Tuning a nanobody against the response regulator DivK

A surface that mixes acidic side chains with exposed leucines, isoleucines and valines sets a binder two tasks: to cover the nonpolar groups, and to leave the nearby charges with either water or a polar partner. The largely helical site considered here, on the polar-differentiation response regulator DivK from Herbaspirillum, is such a surface.

The target sequence is: MDSLPARSGGAGKEDENVASKGKDKTVLVVEDHEDSRELLCEILEHSGLSVIAAANGIEAIERMQSQVPSVVLTDMSMPRMDGIELARYIKSHDRYGHIPVALISANLPAASAHFPEISAFLLKPCSVDHLLSTVAQLLR

The starting binder is a nanobody of 116 residues: QLQLVESGGGLVQAGGSMRLSCAASGTINKYLVGWHRQAPGKQRELVAKIIIEKTKYDDSVKGRFTISRDNTKNTVYLQMNSLKVEDTAVYYCAAMSALDPERIYWGQGTQVTVSS

Here is the predicted structure of the unmutated complex.
Amino acid sequence: MDSLPARSGGAGKEDENVASKGKDKTVLVVEDHEDSRELLCEILEHSGLSVIAAANGIEAIERMQSQVPSVVLTDMSMPRMDGIELARYIKSHDRYGHIPVALISANLPAASAHFPEISAFLLKPCSVDHLLSTVAQLLR
Amino acid sequence: QLQLVESGGGLVQAGGSMRLSCAASGTINKYLVGWHRQAPGKQRELVAKIIIEKTKYDDSVKGRFTISRDNTKNTVYLQMNSLKVEDTAVYYCAAMSALDPERIYWGQGTQVTVSS
């Protein structure tokens, strides 16, 4: 018997469950450009997520010591410690190695490049909807 | 290819009020939108910005200027009250997306002149 599982009601329930889980989850945003960082934080917060922010990889590590995030969203190009270096630190760390890292970059790495530390790549420019869906997927 | 058009500038007496409008050619509700001004011989400076629903102001205009957004009209406003001669400048609207911050869309500017 068919179902009626294809009804939009089922999709609505699944969407509501994801939103409920996202309300208890924290995203760490790592972005050196102040206005971009603020806008990313506001977009994520208005989607129902808790957000903490850092201006570079070193500050990101400091933030993680105070509050362990569920997902890290980091820009690639940052002074002092770039996004790949940050991802490697996180993945090698006993406490943080399970945390997915999404990398935002103007350039995709070469096809043969091996970044097992990166859970998702977001190529600039990307839509806000693509950003939000990627974060939601990583939070599952 | 967002286009921004400012309007509402002109001549006003000190102590007066004026409202600037920044009309966007498309949906602007997920952009950081700011008003900047450039007085003769000075660098362009941020006056006010709106990020989704959060607003921030330069100290020189706090309590006098209010930035707001009407997403149904894709328009951002700057209400300027208690104007001073020092507020005389060309006022520019600018918009930036979080995911392409190096691409800032600028309007052409509107002159505000405050006479004593």

All structures and binding outcomes here are computer predictions, not measurements. Residues are numbered sequentially along each chain, without an antibody numbering scheme.

At the start, the binder's CDR1 reaches target Asp35, Val128 and Asp129, and its CDR2 faces the acidic row of Asp35, Glu38 and Glu42. Its CDR3 covers target Ser36 and a nonpolar patch including Leu39, Leu40 and Leu131. Each mutant is made from the best design so far and compared with it.

1. L32K is predicted to be unfavorable for binding. The binder's Leu32, in CDR1, rests against target Asp35. A lysine might seem a natural partner for that acid, but the mutant cannot be placed reliably on the target, so there is no evidence of a new salt bridge. Leu32 stays.

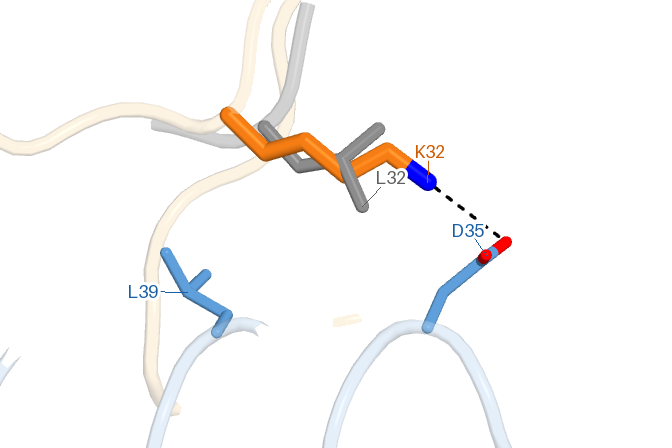
L32K beside target Asp35 and Leu39, with the old side chain in gray, the new one in orange and target residues in blue. Dashes in these pictures mark polar contacts in a single prediction; the text goes by what most predictions agree on, which may be fewer bonds.

2. The L32V mutant seems, in the model, to bind less strongly than the best design so far. Valine keeps the nonpolar character of Leu32 but is shorter and branches closer to the backbone. It may fit less well against target Asp35, although the binding geometry is too uncertain to confirm this.

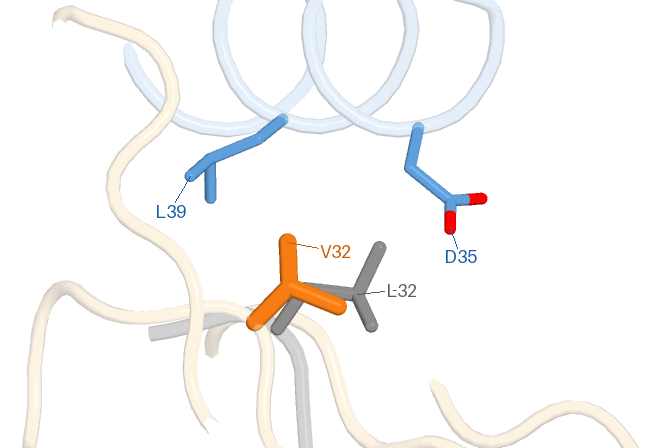
L32V, shown with target Asp35 and Leu39.

3. For K54N, predicted binding is weaker than that of the best design so far. Lys54 in CDR2 lies against target Glu42 and forms a salt bridge with it. Asparagine has neither the charge nor the reach of lysine, which plausibly explains the loss, but no dependable structure emerges for the mutant.

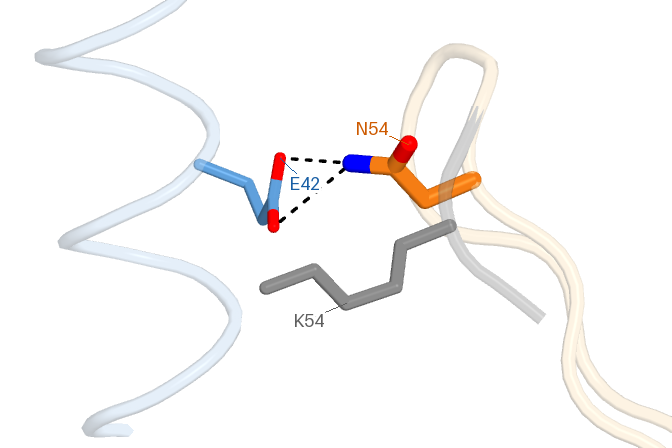
K54N, shown with target Glu42.

4. With A98P, engagement with the target is expected to remain steady. Ala98 in CDR3 contacts target Leu39 and Leu40, and its backbone hydrogen-bonds to Ser36. Proline gives up that bond and the Leu40 contact but reaches target Ile43 and Val128, while binder Leu32 picks up target Leu39. The gains and losses appear to cancel, and Ala98 is retained.

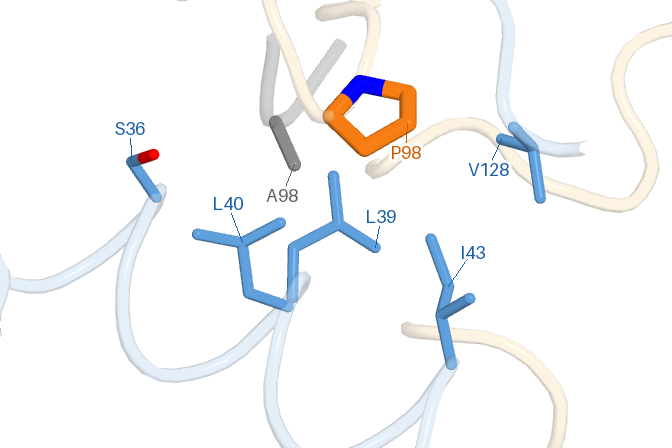
A98P among target Ser36, Leu39, Leu40, Ile43 and Val128.

5. Applied to the best design so far, Y31L is neutral for computed binding. Tyr31 in CDR1 only grazes target Leu39, and leucine does the same. A side chain so marginal to the interface probably has little to gain or lose from this exchange, and the edit is not kept.

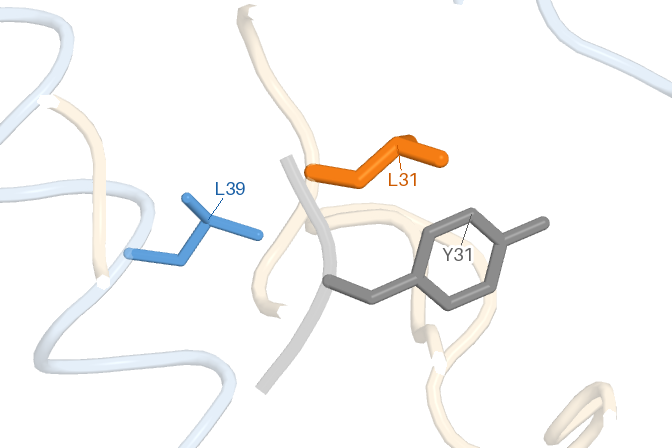
Y31L, shown with target Leu39.

6. L32E is predicted to make a far poorer binder than the best design so far. It puts a negative charge where the binder's leucine meets target Asp35. Repulsion between the acids may add to the cost of losing leucine, though the model settles on no trustworthy arrangement.

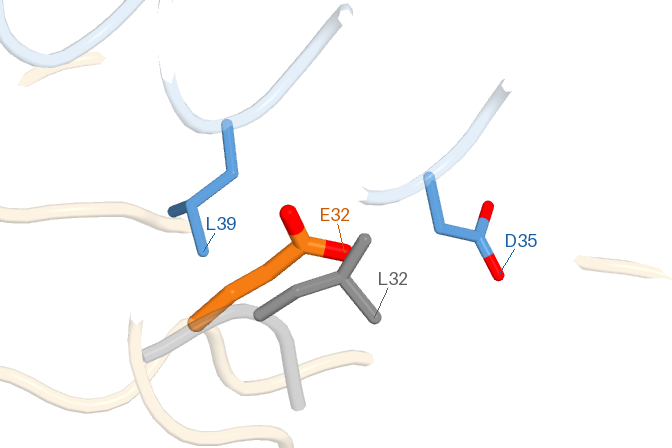
L32E, shown with target Asp35 and Leu39.

7. K30R is computed to be favorable for binding. Lys30 in CDR1 lies against target Val128 and forms a salt bridge with Asp129, and arginine keeps both interactions. Its broad, flat guanidinium group may pair better with the carboxylate, but the contacts alone do not explain the gain. K30R is carried forward into the best design so far.

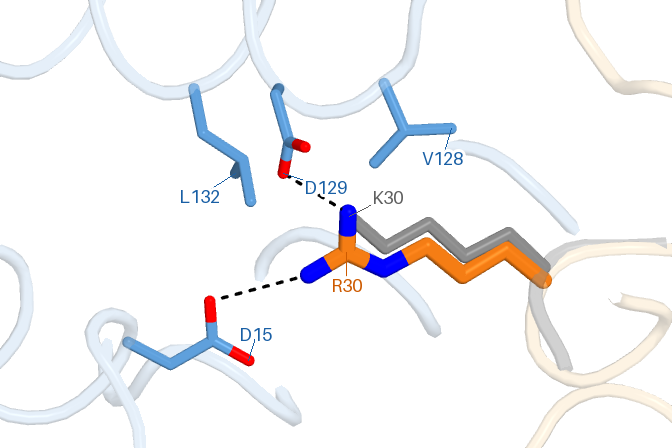
K30R with target Asp15, Val128, Asp129 and Leu132, the old binder superimposed on the new pose.

8. The M96R mutant appears to bind much less strongly in the model. Met96 in CDR3 fits against target His33, Asp35 and Ser36. Arginine makes a salt bridge with Asp35 but leaves the other two. The binder also loses the salt bridge from Arg30 to target Asp129, the contact from Ile52 to Leu39 and the hydrogen bond from Ala98 to Ser36. One new ion pair seems a poor trade for such widespread disturbance.

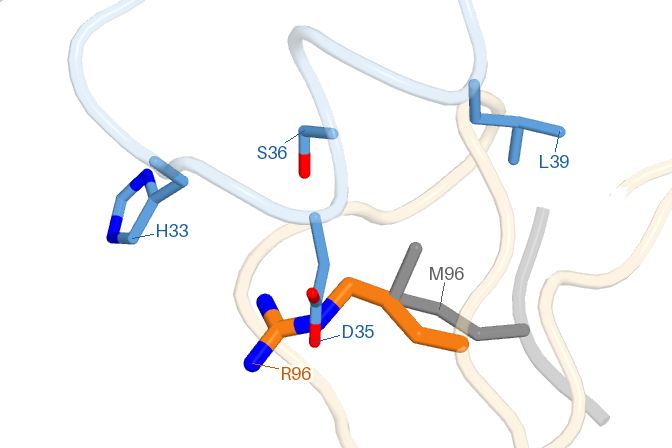
M96R among target His33, Asp35, Ser36 and Leu39.

9. For K49P, modelled binding is far weaker than that of the best design so far. Lys49 in CDR2 forms a salt bridge with target Asp35. Proline removes the charge and also constrains the backbone, which could distort the nanobody locally. Without a reliable complex, these two possible costs cannot be separated.

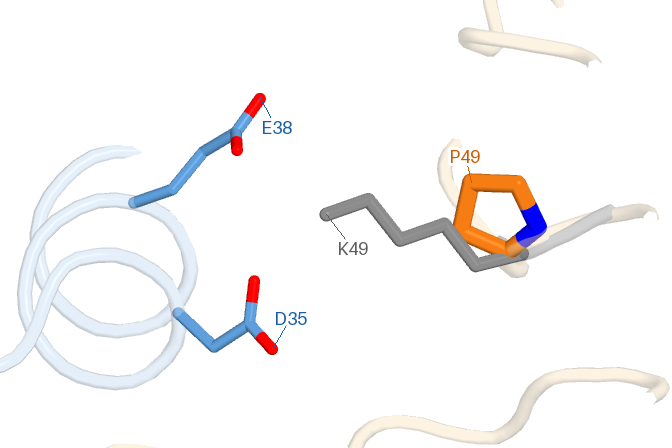
K49P with target Asp35 and Glu38, the mutant superimposed on the earlier design's pose.

10. With L32F, engagement with the target is expected to fade sharply. Phenylalanine is nonpolar like the binder's Leu32, but its rigid ring may be too bulky for the space beside target Asp35. The mutant's placement is uncertain, yet together with valine it suggests that being hydrophobic is not enough here.

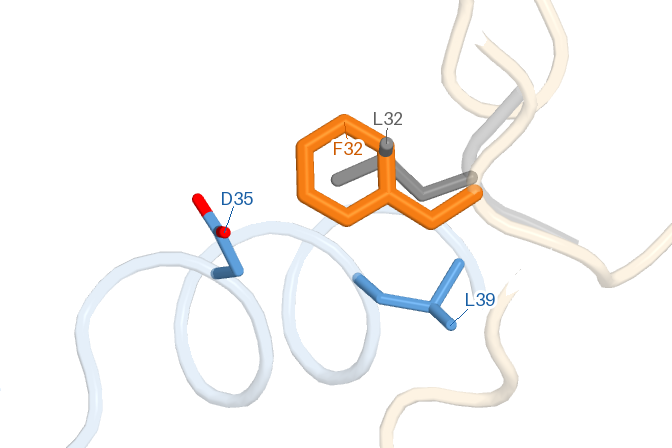
L32F, shown with target Asp35 and Leu39.

11. Applied to the best design so far, A98F disfavors predicted binding. The ring keeps alanine's contacts with target Leu39 and Leu40 and adds Ile43, Val128 and Leu131. However, the backbone hydrogen bond to target Ser36 disappears, and binder Ile52 loses target Leu39. Proline shed the same bond at no net cost, so the likelier problem is bulk that unsettles neighboring contacts.

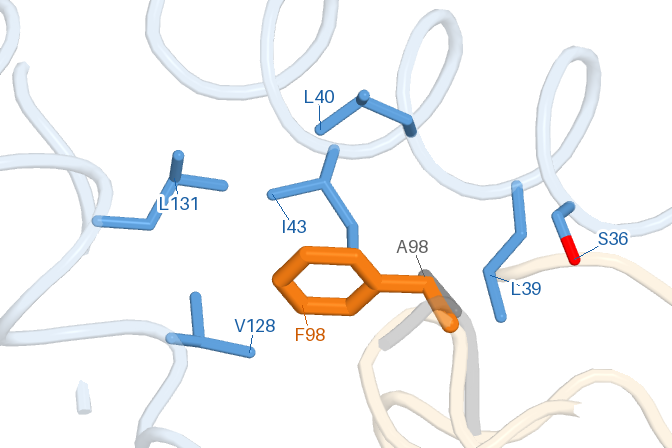
A98F among target Ser36, Leu39, Leu40, Ile43, Val128 and Leu131.

12. I52Q yields what is predicted to be a much poorer binder. In the best design so far, Ile52 in CDR2 nestles among target Leu39, Glu42, Ile43 and His46. Glutamine retains only His46. This helical face apparently needs a branched hydrocarbon, for which a polar amide is a poor substitute.

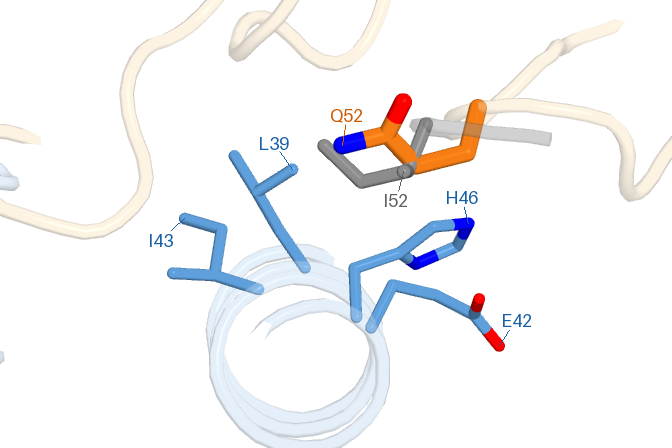
I52Q among target Leu39, Glu42, Ile43 and His46.

13. A98E has essentially no predicted effect on binding. Glutamate leaves target Leu39, still hydrogen-bonds to Ser36, and gains a salt bridge and a backbone hydrogen bond with Lys124, but it also approaches the like charges of target Glu31 and Asp75. Its neighbors adjust: binder Leu99 gains a backbone hydrogen bond with target Cys126, while binder Pro101 loses target His33 and Ser36. The changes seem to balance, and Ala98 stays.

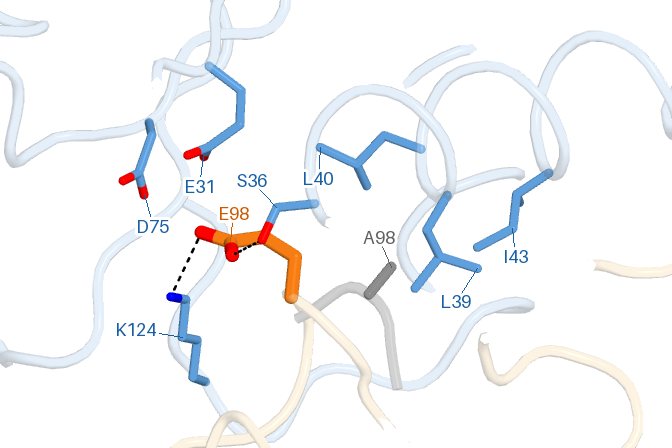
A98E among target Glu31, Ser36, Leu39, Leu40, Ile43, Asp75 and Lys124.

14. The L32W mutant seems, by computation, to bind far less strongly. Tryptophan touches target Asp35 as leucine does and adds a hydrogen bond to it. Meanwhile, binder Ile52 loses target Leu39, and binder Ala98 loses its bond to target Ser36. The large indole may be propping the surfaces apart, consistent with a position suited to leucine's size and shape.

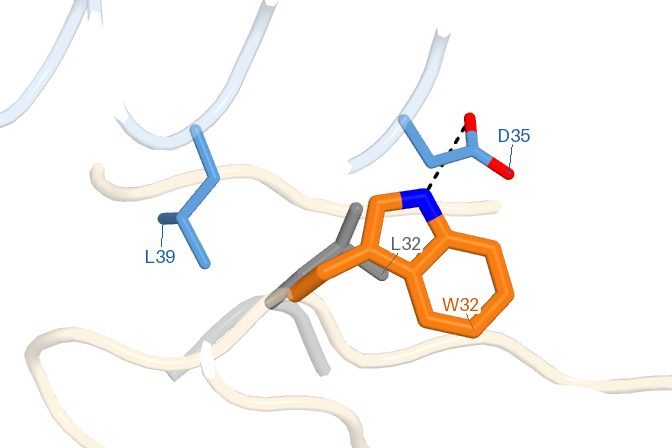
L32W, shown with target Asp35 and Leu39.

15. For I51G, predicted binding is far stronger than that of the best design so far. Ile51 in CDR2 contacts target Glu38, Leu39 and Glu42, whereas glycine merely brushes the last two. Yet the backbones of binder Ile52, Glu53 and Lys54 now all hydrogen-bond to target Glu42, which loses its salt bridge with Lys54. Removing the side chain probably gives the loop the room and flexibility to cradle the carboxylate. I51G is carried forward alongside K30R.

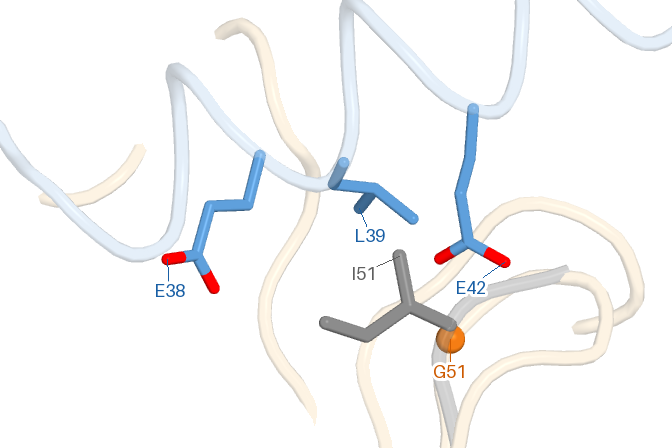
I51G, shown with target Glu38, Leu39 and Glu42.

16. With A98R, engagement with the target is predicted to fall steeply. Arginine abandons alanine's contacts with target Leu39 and Leu40 and forms salt bridges with Glu31 and Asp32. It also makes a backbone hydrogen bond to target Lys124, but sits near that residue's positive charge. Although binder Leu99 and Pro101 gain contacts, binder Arg30 loses target Val128 and Asp129, and binder Met96 loses target His33. Those losses probably outweigh the new pairings, and the edit is dropped.

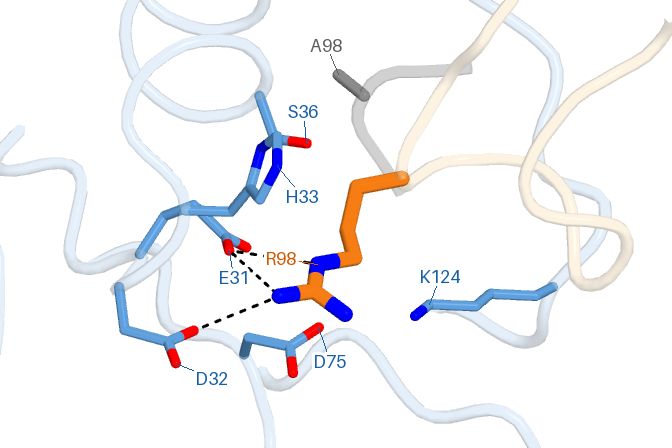
A98R with target Glu31, Asp32, His33, Ser36, Asp75 and Lys124, the old binder superimposed on the new pose.

The best design overall combines K30R and I51G. Its interface is modelled with confidence, and it is predicted to bind far better than the starting nanobody.

Its sequence is: QLQLVESGGGLVQAGGSMRLSCAASGTINRYLVGWHRQAPGKQRELVAKIGIEKTKYDDSVKGRFTISRDNTKNTVYLQMNSLKVEDTAVYYCAAMSALDPERIYWGQGTQVTVSS

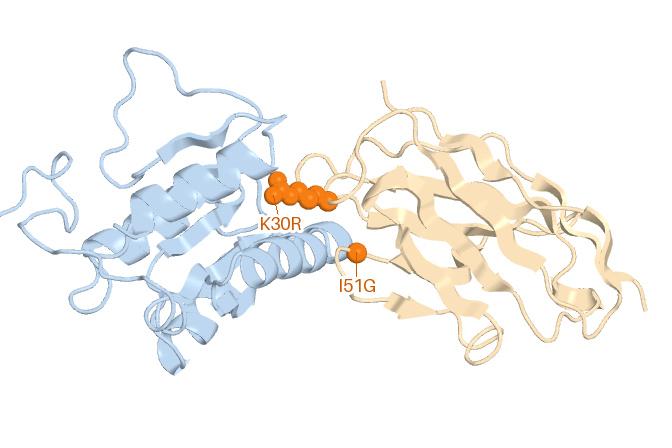
The whole final complex, with the target in pale blue, the binder in pale orange and the changes from the start, K30R and I51G, marked by orange spheres.

The predictions favor a binder that meets this target's acids in specific ways: arginine at position 30 for Asp129, lysine at 49 for Asp35, and the backbone of residues 52 to 54 for Glu42, apparently enabled by glycine at 51. Lysine is preferred to asparagine at binder position 54, though that comparison predates the glycine.

For close packing, they favor the binder's Ile52 against the target helix from Leu39 to His46, its Leu32 beside Asp35, and its Met96 over His33 and Ser36. Binder Leu99 and Pro101 also contribute contacts but remain untested. Position 98 accepts alanine, proline or glutamate, and position 31 takes tyrosine or leucine.

On the binder, the predictions argue against charged, shorter or aromatic replacements for Leu32, proline at 49, glutamine at 52, and phenylalanine at 98. They also disfavor arginine at 96 or 98, where new salt bridges come with lost contacts elsewhere in the interface.